# Shaping a minibinder against a Corynebacterium transposase

A tryptophan stood at the very end of the target chain, offering a broad aromatic face to any binder that could reach it. The target was a transposase from Corynebacterium, possibly just one domain of it, and the binder was a 93-residue miniprotein. All structures and binding effects described here came from computation rather than measurement.

Target sequence: MPRYSEQFKRDAVALYENNEDLSLHAASAELGVNRSSLYSWIKQYGTGKRARTKTLRDKAQATTDSERIRQLEKEVSKLREERDILRKAAKYFAEETRW

Starting binder: SSELERRLDAAARRASARLSPRFALRVPLMSQDDREIRLRFFLIIVRERDASGRPIPARIHPLGEIRVPAGDEDRAVAEARRIVNGFVALARQ

Predicted starting complex, target first:
Amino acid sequence: MPRYSEQFKRDAVALYENNEDLSLHAASAELGVNRSSLYSWIKQYGTGKRARTKTLRDKAQATTDSERIRQLEKEVSKLREERDILRKAAKYFAEETRW
Amino acid sequence: SSELERRLDAAARRASARLSPRFALRVPLMSQDDREIRLRFFLIIVRERDASGRPIPARIHPLGEIRVPAGDEDRAVAEARRIVNGFVALARQ
Repeated sequence: MPRYSEQFKRDAVALYENNEDLSLHAASAELGVNRSSLYSWIKQYGTGKRARTKTLRDKAQATTDSERIRQLEKEVSKLREERDILRKAAKYFAEETRW
Repeated sequence: SSELERRLDAAARRASARLSPRFALRVPLMSQDDREIRLRFFLIIVRERDASGRPIPARIHPLGEIRVPAGDEDRAVAEARRIVNGFVALARQ
């Protein structure tokens, strides 16, 4: 039976509880863990509530079009940074690890 | 063992401290039996951090896995450190 660190289990539960649109099945698939394992961690470490996540639409509901554009540009910048680190990770870990 | 898990967590947290606070690395022990130690690498995209500094993830990305012979916990920690530190060096470029 796979053994997971306490920190990883807590991170997994936080992923689920802080993304209200993410089903238990989808969260477990994303993490590569058994759904029953994630369920038990949620019962052990969870708060019992799913927090509403601020959406891109929430951020873009600024009072003017200029404010909305600025917020969207900030979000695009964040997504580009994420993409760039993930591209580096994909190449690096493909050479250093295996699946 | 709990000691192996603590050492792996420390290695990942130390490496993560060198990244933007928007990212965190994790190296959970996936399994440990009489044949091998399996470690998996994950990148967390951080939405926010709680009062204790613990990341609240927006996404968790599996990156890869290594296997080390059973009983060689020092090697498992050394390999995890090498890999996460090498990645951080690349990511900071």

The binder's three strands and second helix met two stretches of the target. The N-terminal stretch presented F8, L15 and L31 beside the acidic D11 and E30. The C-terminal stretch ran along a helix bearing E81, E82, I85, L86, Y92 and F93, then into the tail ending at W99. Each round mutated the best design so far, called the reference, and was compared with it. Mutations always refer to the binder.

## The target's tail and C-terminal helix

Round 1 introduced E65N, and the complex was predicted to be about as stable as before. In the binder's third strand, E65 had made a backbone-to-backbone hydrogen bond with target R98, whereas asparagine only grazed target T97. Neither that bond nor the negative charge appeared essential. The reference was unchanged.

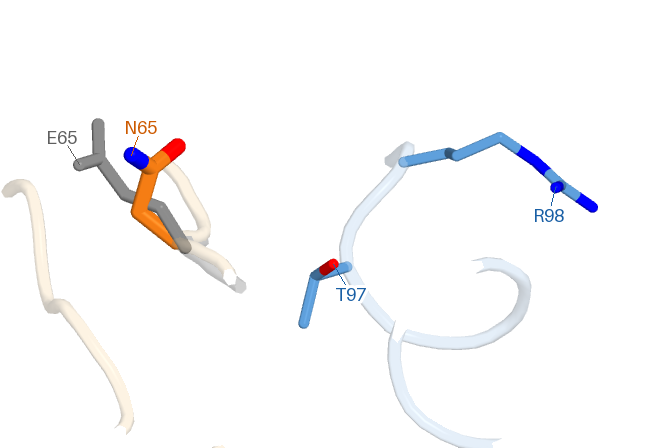
E65N beside target T97 and R98, with the old side chain in gray, the new one in orange and target residues in blue. Dashes in these pictures mark polar contacts in a single prediction; the text counts only contacts that most of the models share.

In round 2, R82Q probably did not alter affinity, according to the model. R82, in the binder's second helix, had formed a salt bridge with target E96, while the neutral glutamine merely brushed target Y92. Surface salt bridges often gain little over contact with water, which may explain the tolerance. The mutation was not kept.

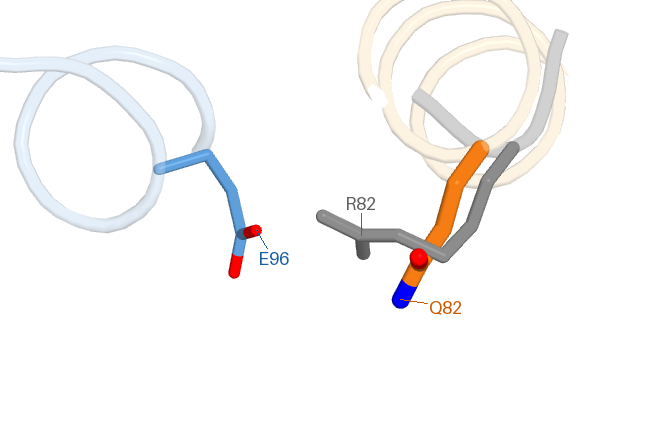
R82Q shown with target E96.

For round 3's R26N + P28V + I83L + A91I variant, predicted affinity stayed roughly level. In the first strand, N26 gave up arginine's salt bridge to target D11, and V28 took over proline's contact with target F8. In the second helix, L83 kept a backbone hydrogen bond to target Y92 but left target F93, while I91 lay against target I85 and K88. Gains and losses may have cancelled, and none of the mutations was retained.

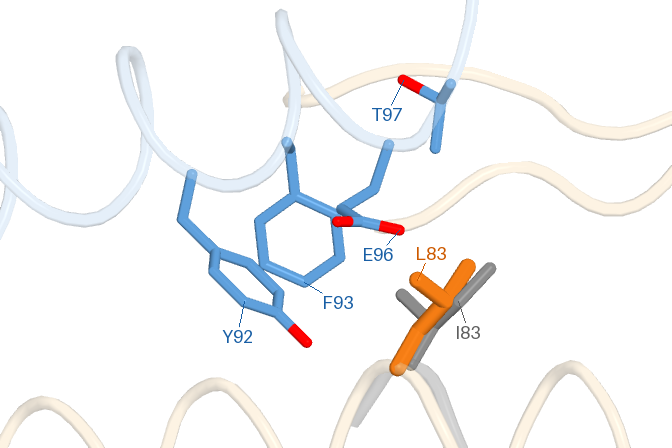
I83L among target Y92, F93, E96 and T97.

With A91V in round 4, affinity was expected to increase. Near the end of the second helix, alanine had touched target I85 and hydrogen-bonded through its backbone to target K88. Valine kept only the I85 contact, but its branched side chain plausibly covered that hydrophobic residue better. The larger isoleucine had brought no net gain, although it had never been tested alone. A91V became part of the reference.

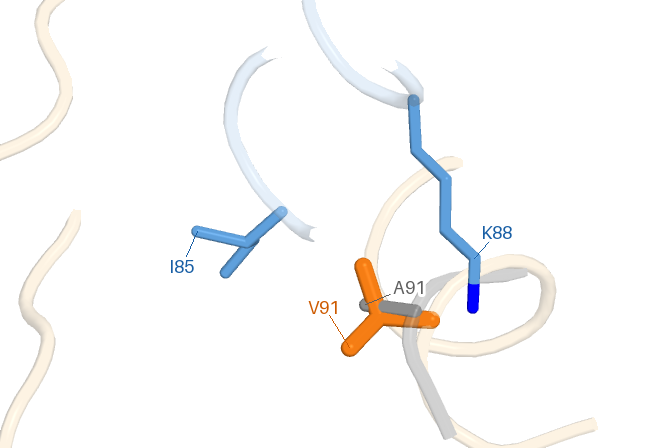
A91V next to target I85 and K88.

## The strands and their neighbors

Round 5 applied R26N + R47W, which left the modelled complex about as stable as the reference. N26 replaced the salt bridge to target D11 with a hydrogen bond. In the loop after the second strand, R47 had hydrogen-bonded to target N18 and N19, but tryptophan found only a glancing contact with target T53. Both arginines thus seemed dispensable in this pairing, which was not carried forward.

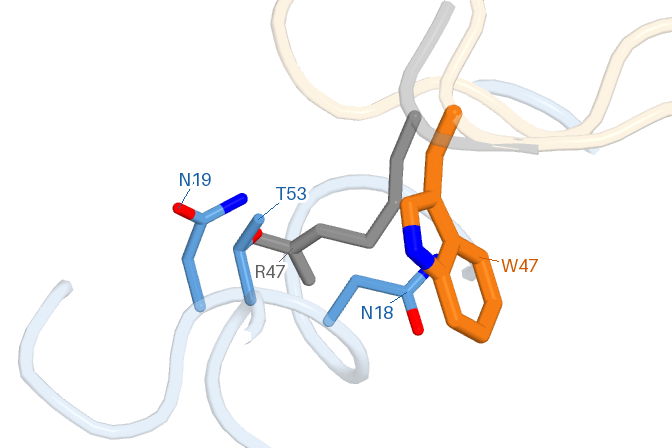
R47W with target N18, N19 and T53.

The model suggested that P28A, in round 6, made no real difference to affinity. Alanine rested against target F8 as proline had, and neighboring binder L29 picked up target R3. A small nonpolar side chain apparently sufficed at this strand position. The reference stood.

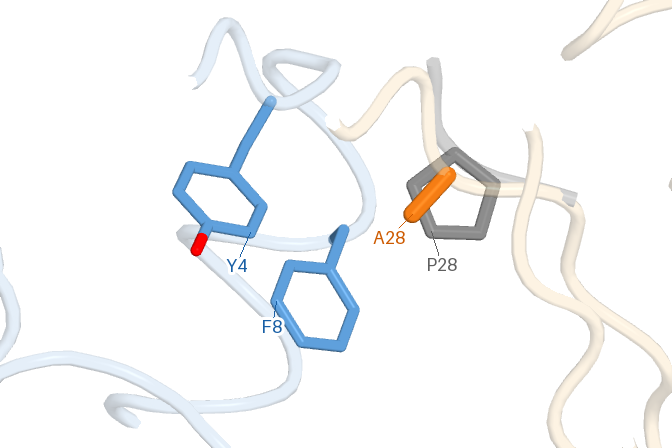
P28A near target Y4 and F8.

For L43M + I45V + R82K + G86L in round 7, predicted affinity fell. In the second strand, M43 reached target L86 as well as I85, and V45 stayed against target E82. In the second helix, K82 lost the salt bridge to target E96, while the new leucine settled against target Y92. Binder R22 and F23 both lost target E82. Since round 2 had tolerated losing the E96 bridge, disturbed packing seemed a likelier cause, but no mutation could be singled out. The set was dropped.

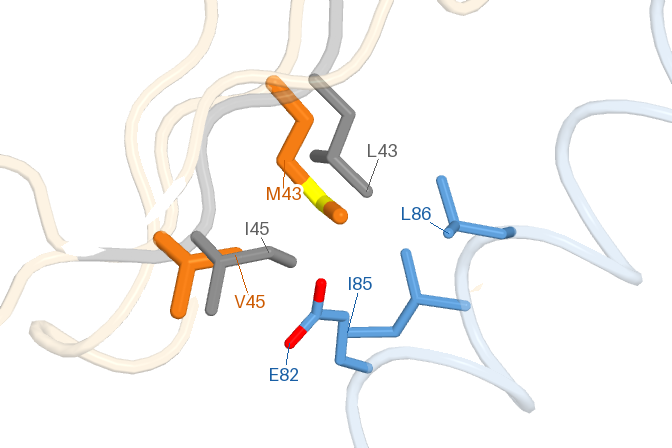
L43M + I45V facing target E82, I85 and L86.

Round 8 combined S20A + F41Y + I60L + E65R, and affinity was expected to decrease. The loop residue S20 had hardly touched the target, and alanine made no lasting contact. Y41, in the second strand, kept target F93 but lost T97. In the third strand, L60 held target D11 and L15 and gained A14, but lost L31 and a backbone hydrogen bond to E30. R65 lay against target W99. The binder also moved on the target, making the cause hard to locate, and the variant was discarded.

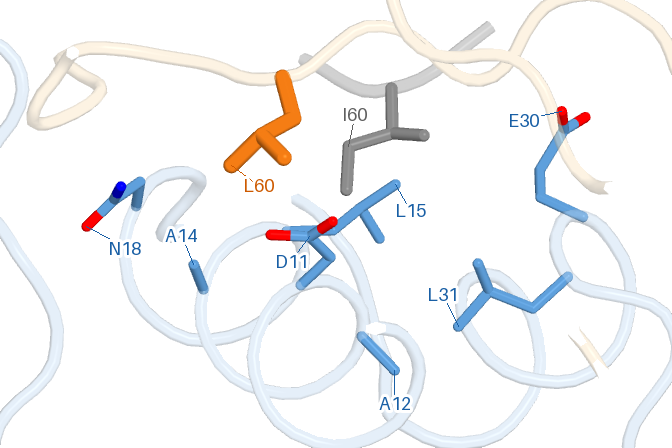
I60L amid target D11, A12, A14, L15, N18, E30 and L31.

When the binder acquired R47T + V91R in round 9, the computed complex was less stable. Threonine lost the loop's hydrogen bonds to target N18 and N19 and made no steady contact in return. R91 still touched target I85 and formed a salt bridge with target E81, but it brought positive charge close to target K88. Repulsion there, or the short side chain at binder position 47, may have outweighed the new bridge. Neither mutation was kept.

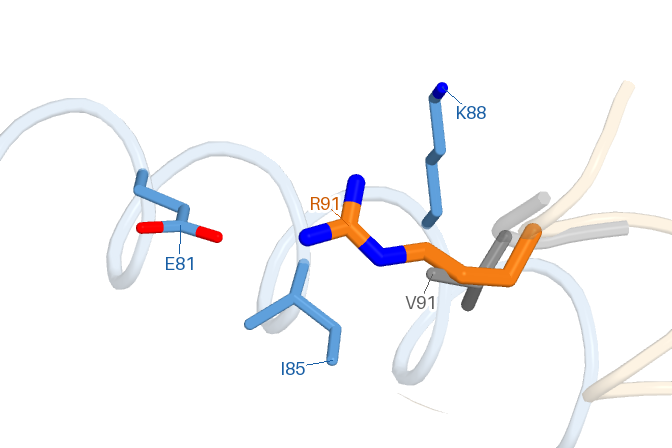
R47T's partner mutation, V91R, beside target E81, I85 and K88.

Per the model, R26N + P28A + R47W + H61M probably boosted affinity in round 10. N26 left target D11 to hydrogen-bond with target S5 and touch F8, while A28 moved from target F8 to Y4. Binder L29 gained a backbone-to-backbone hydrogen bond with target R3. W47 now lay against target K78 and L79, where its broad ring could cover the nonpolar parts of both side chains. In the third strand, M61 kept histidine's contact with target L86, perhaps as a better match for leucine.

The other three mutations had been neutral in rounds 5 and 6, but they had never all been combined, so H61M could not take the credit alone. The whole set entered the reference.

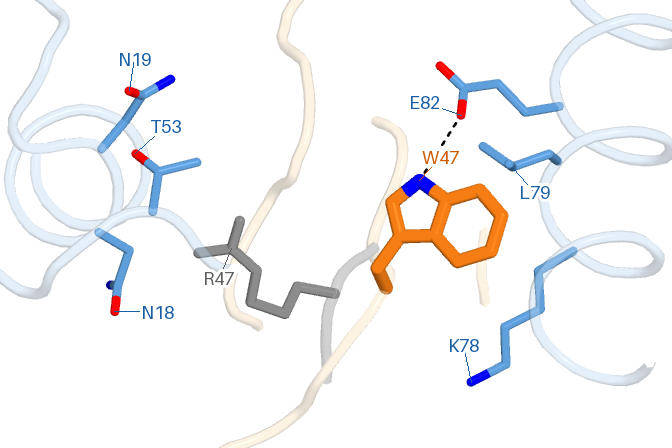
R47W with target N18, N19, T53, K78, L79 and E82.

## The hydrophobic patches and their rims

For round 11's E65R + L90K variant, predicted affinity fell sharply. In this reference, E65 had a backbone hydrogen bond to target R98 and leaned on W99, but arginine only skimmed target T97 and R98. In the second helix, L90 had nestled against target K88 and Y92, whereas lysine scarcely reached K88. The binder shifted as well. Each mutation put a positive charge near a positive target residue, a plausible but unseparated cause of the loss. Both were rejected.

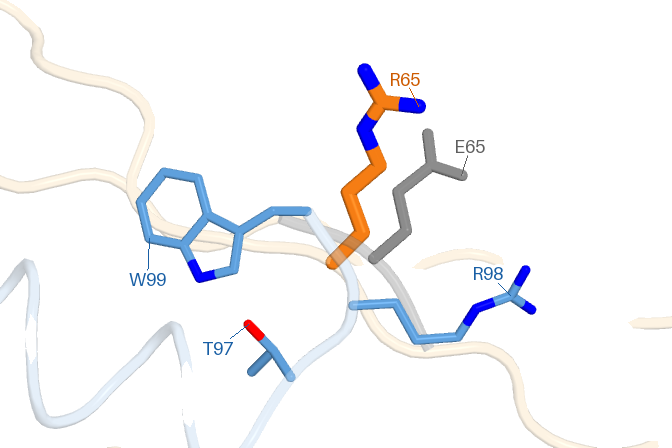
E65R alongside target T97, R98 and W99.

With L43V + I44K + P57G + I83F in round 12, affinity was expected to decrease greatly. In the second strand, the shorter V43 nearly lost target I85, while K44 gained a salt bridge to target D11. Glycine removed the loop proline's contacts with target D11 and A14 and probably loosened the loop. F83 added side-chain contact with target Y92 while keeping F93. The binder changed position, and its F41 came away from target F93. The new contacts apparently could not repay the lost packing, and the reference was retained.

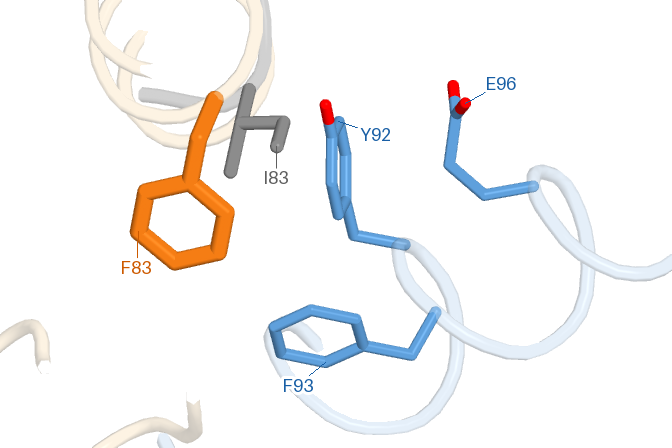
I83F against target Y92, F93 and E96.

Round 13 tested L43K alone, and the complex was predicted to be less stable. Leucine had rested on target I85. Lysine touched both I85 and L86, but doing so presumably drew a charged group into a hydrophobic patch, at the cost of its hydration. Touching more of the target was evidently no guarantee of a better fit. Leucine stayed.

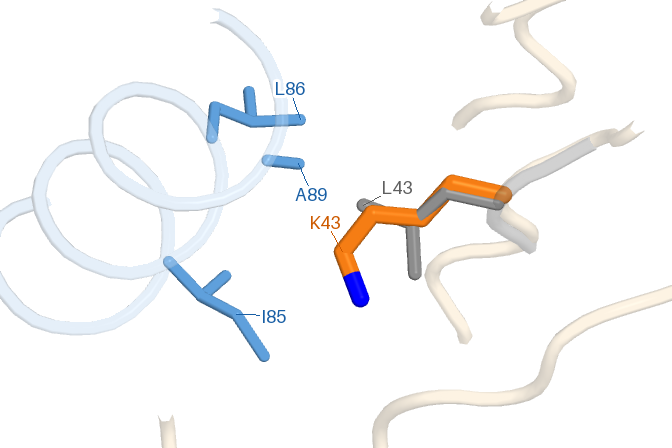
L43K over target I85, L86 and A89.

In round 14, the model indicated that W47H + I60L probably lowered affinity. Histidine lost tryptophan's hold on target K78 and L79 and only brushed E82. I60 had fitted among target F8, D11, A12, L15 and L31, but leucine retained just D11 and L31. As in round 8, leucine seemed to suit this pocket less well than its beta-branched isomer, though neither round isolated it. The pair was dropped.

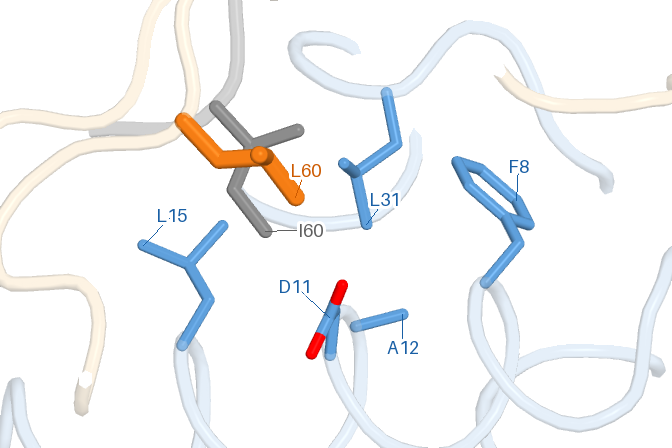
I60L in the pocket of target F8, D11, A12, L15 and L31.

For I56Q + R59L in round 15, computed affinity fell. The loop residue I56 had lain against target N18, which glutamine hardly reached. In the third strand, L59 made firmer contact with target L86 than arginine had, but it removed a positive charge near target E82. Either loss could have mattered, and the reference was unchanged.

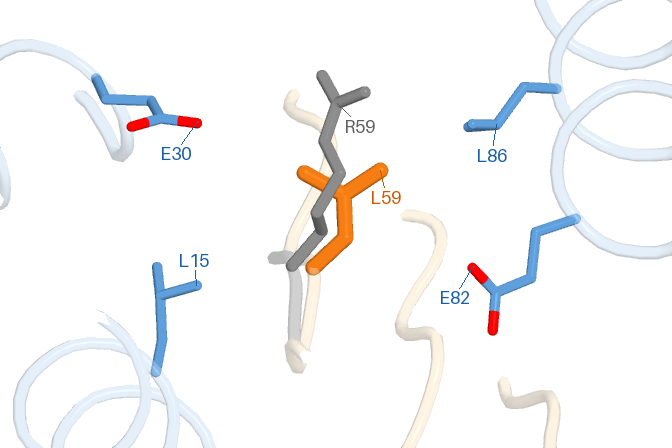
R59L among target L15, E30, E82 and L86.

With E3D + R22H in round 16, affinity was expected to increase. Binder position 3, in the first helix, had no stable target contact before or after. At loop position 22, histidine gave up arginine's salt bridge to target E81 and made no lasting contact itself. Binder W47 gained contact with target E81, and binder R59 with target L86, so the benefit may have been indirect. The mutated residues' own contacts did not explain it. Both mutations were kept.

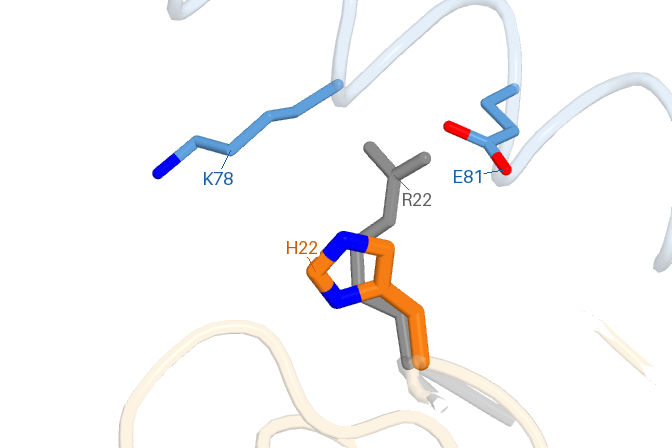
R22H near target K78 and E81.

## The whole interface

The best design overall was that of round 16, carrying E3D + R22H + R26N + P28A + R47W + H61M + A91V. Its predicted binding was far better than that of the starting binder, and its interface was modelled with confidence.

Final binder: SSDLERRLDAAARRASARLSPHFALNVALMSQDDREIRLRFFLIIVWERDASGRPIPARIMPLGEIRVPAGDEDRAVAEARRIVNGFVALVRQ

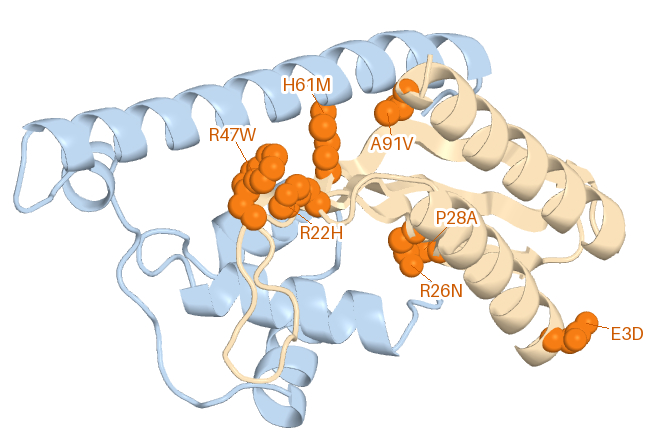
The final complex, with the target in pale blue, the binder in pale orange and side chains that differ from the start as orange spheres.

The predictions favored well-fitted hydrophobic side chains across both stretches of the target. On the N-terminal side, binder I60 filled the pocket between target F8, L15 and L31, supported by binder F42 on target Y4 and F8 and binder P57 on target A14. Small residues at binder positions 26 and 28 accompanied a backbone hydrogen bond between binder L29 and target R3.

On the C-terminal side, binder F23, L43, F87 and V91 covered target I85, while binder F41, L63, I83, F87 and L90 gathered around target Y92 and F93. Binder R40, P62 and E65 met the terminal W99. Of all these positions, single mutations gave the clearest support to valine over alanine at 91 and leucine over lysine at 43. Combined mutations also pointed to isoleucine at 60 and a large aromatic residue at 47, beside target K78, E81 and E82.

The predictions argued against placing charge on the target's I85 and L86 patch and, less certainly, against positive residues facing target K88 or R98 and smaller side chains at binder positions 43 and 57. Individual salt bridges to target D11, E81 and E96 appeared expendable, so the computed results favored preserving close nonpolar packing over adding charge pairs.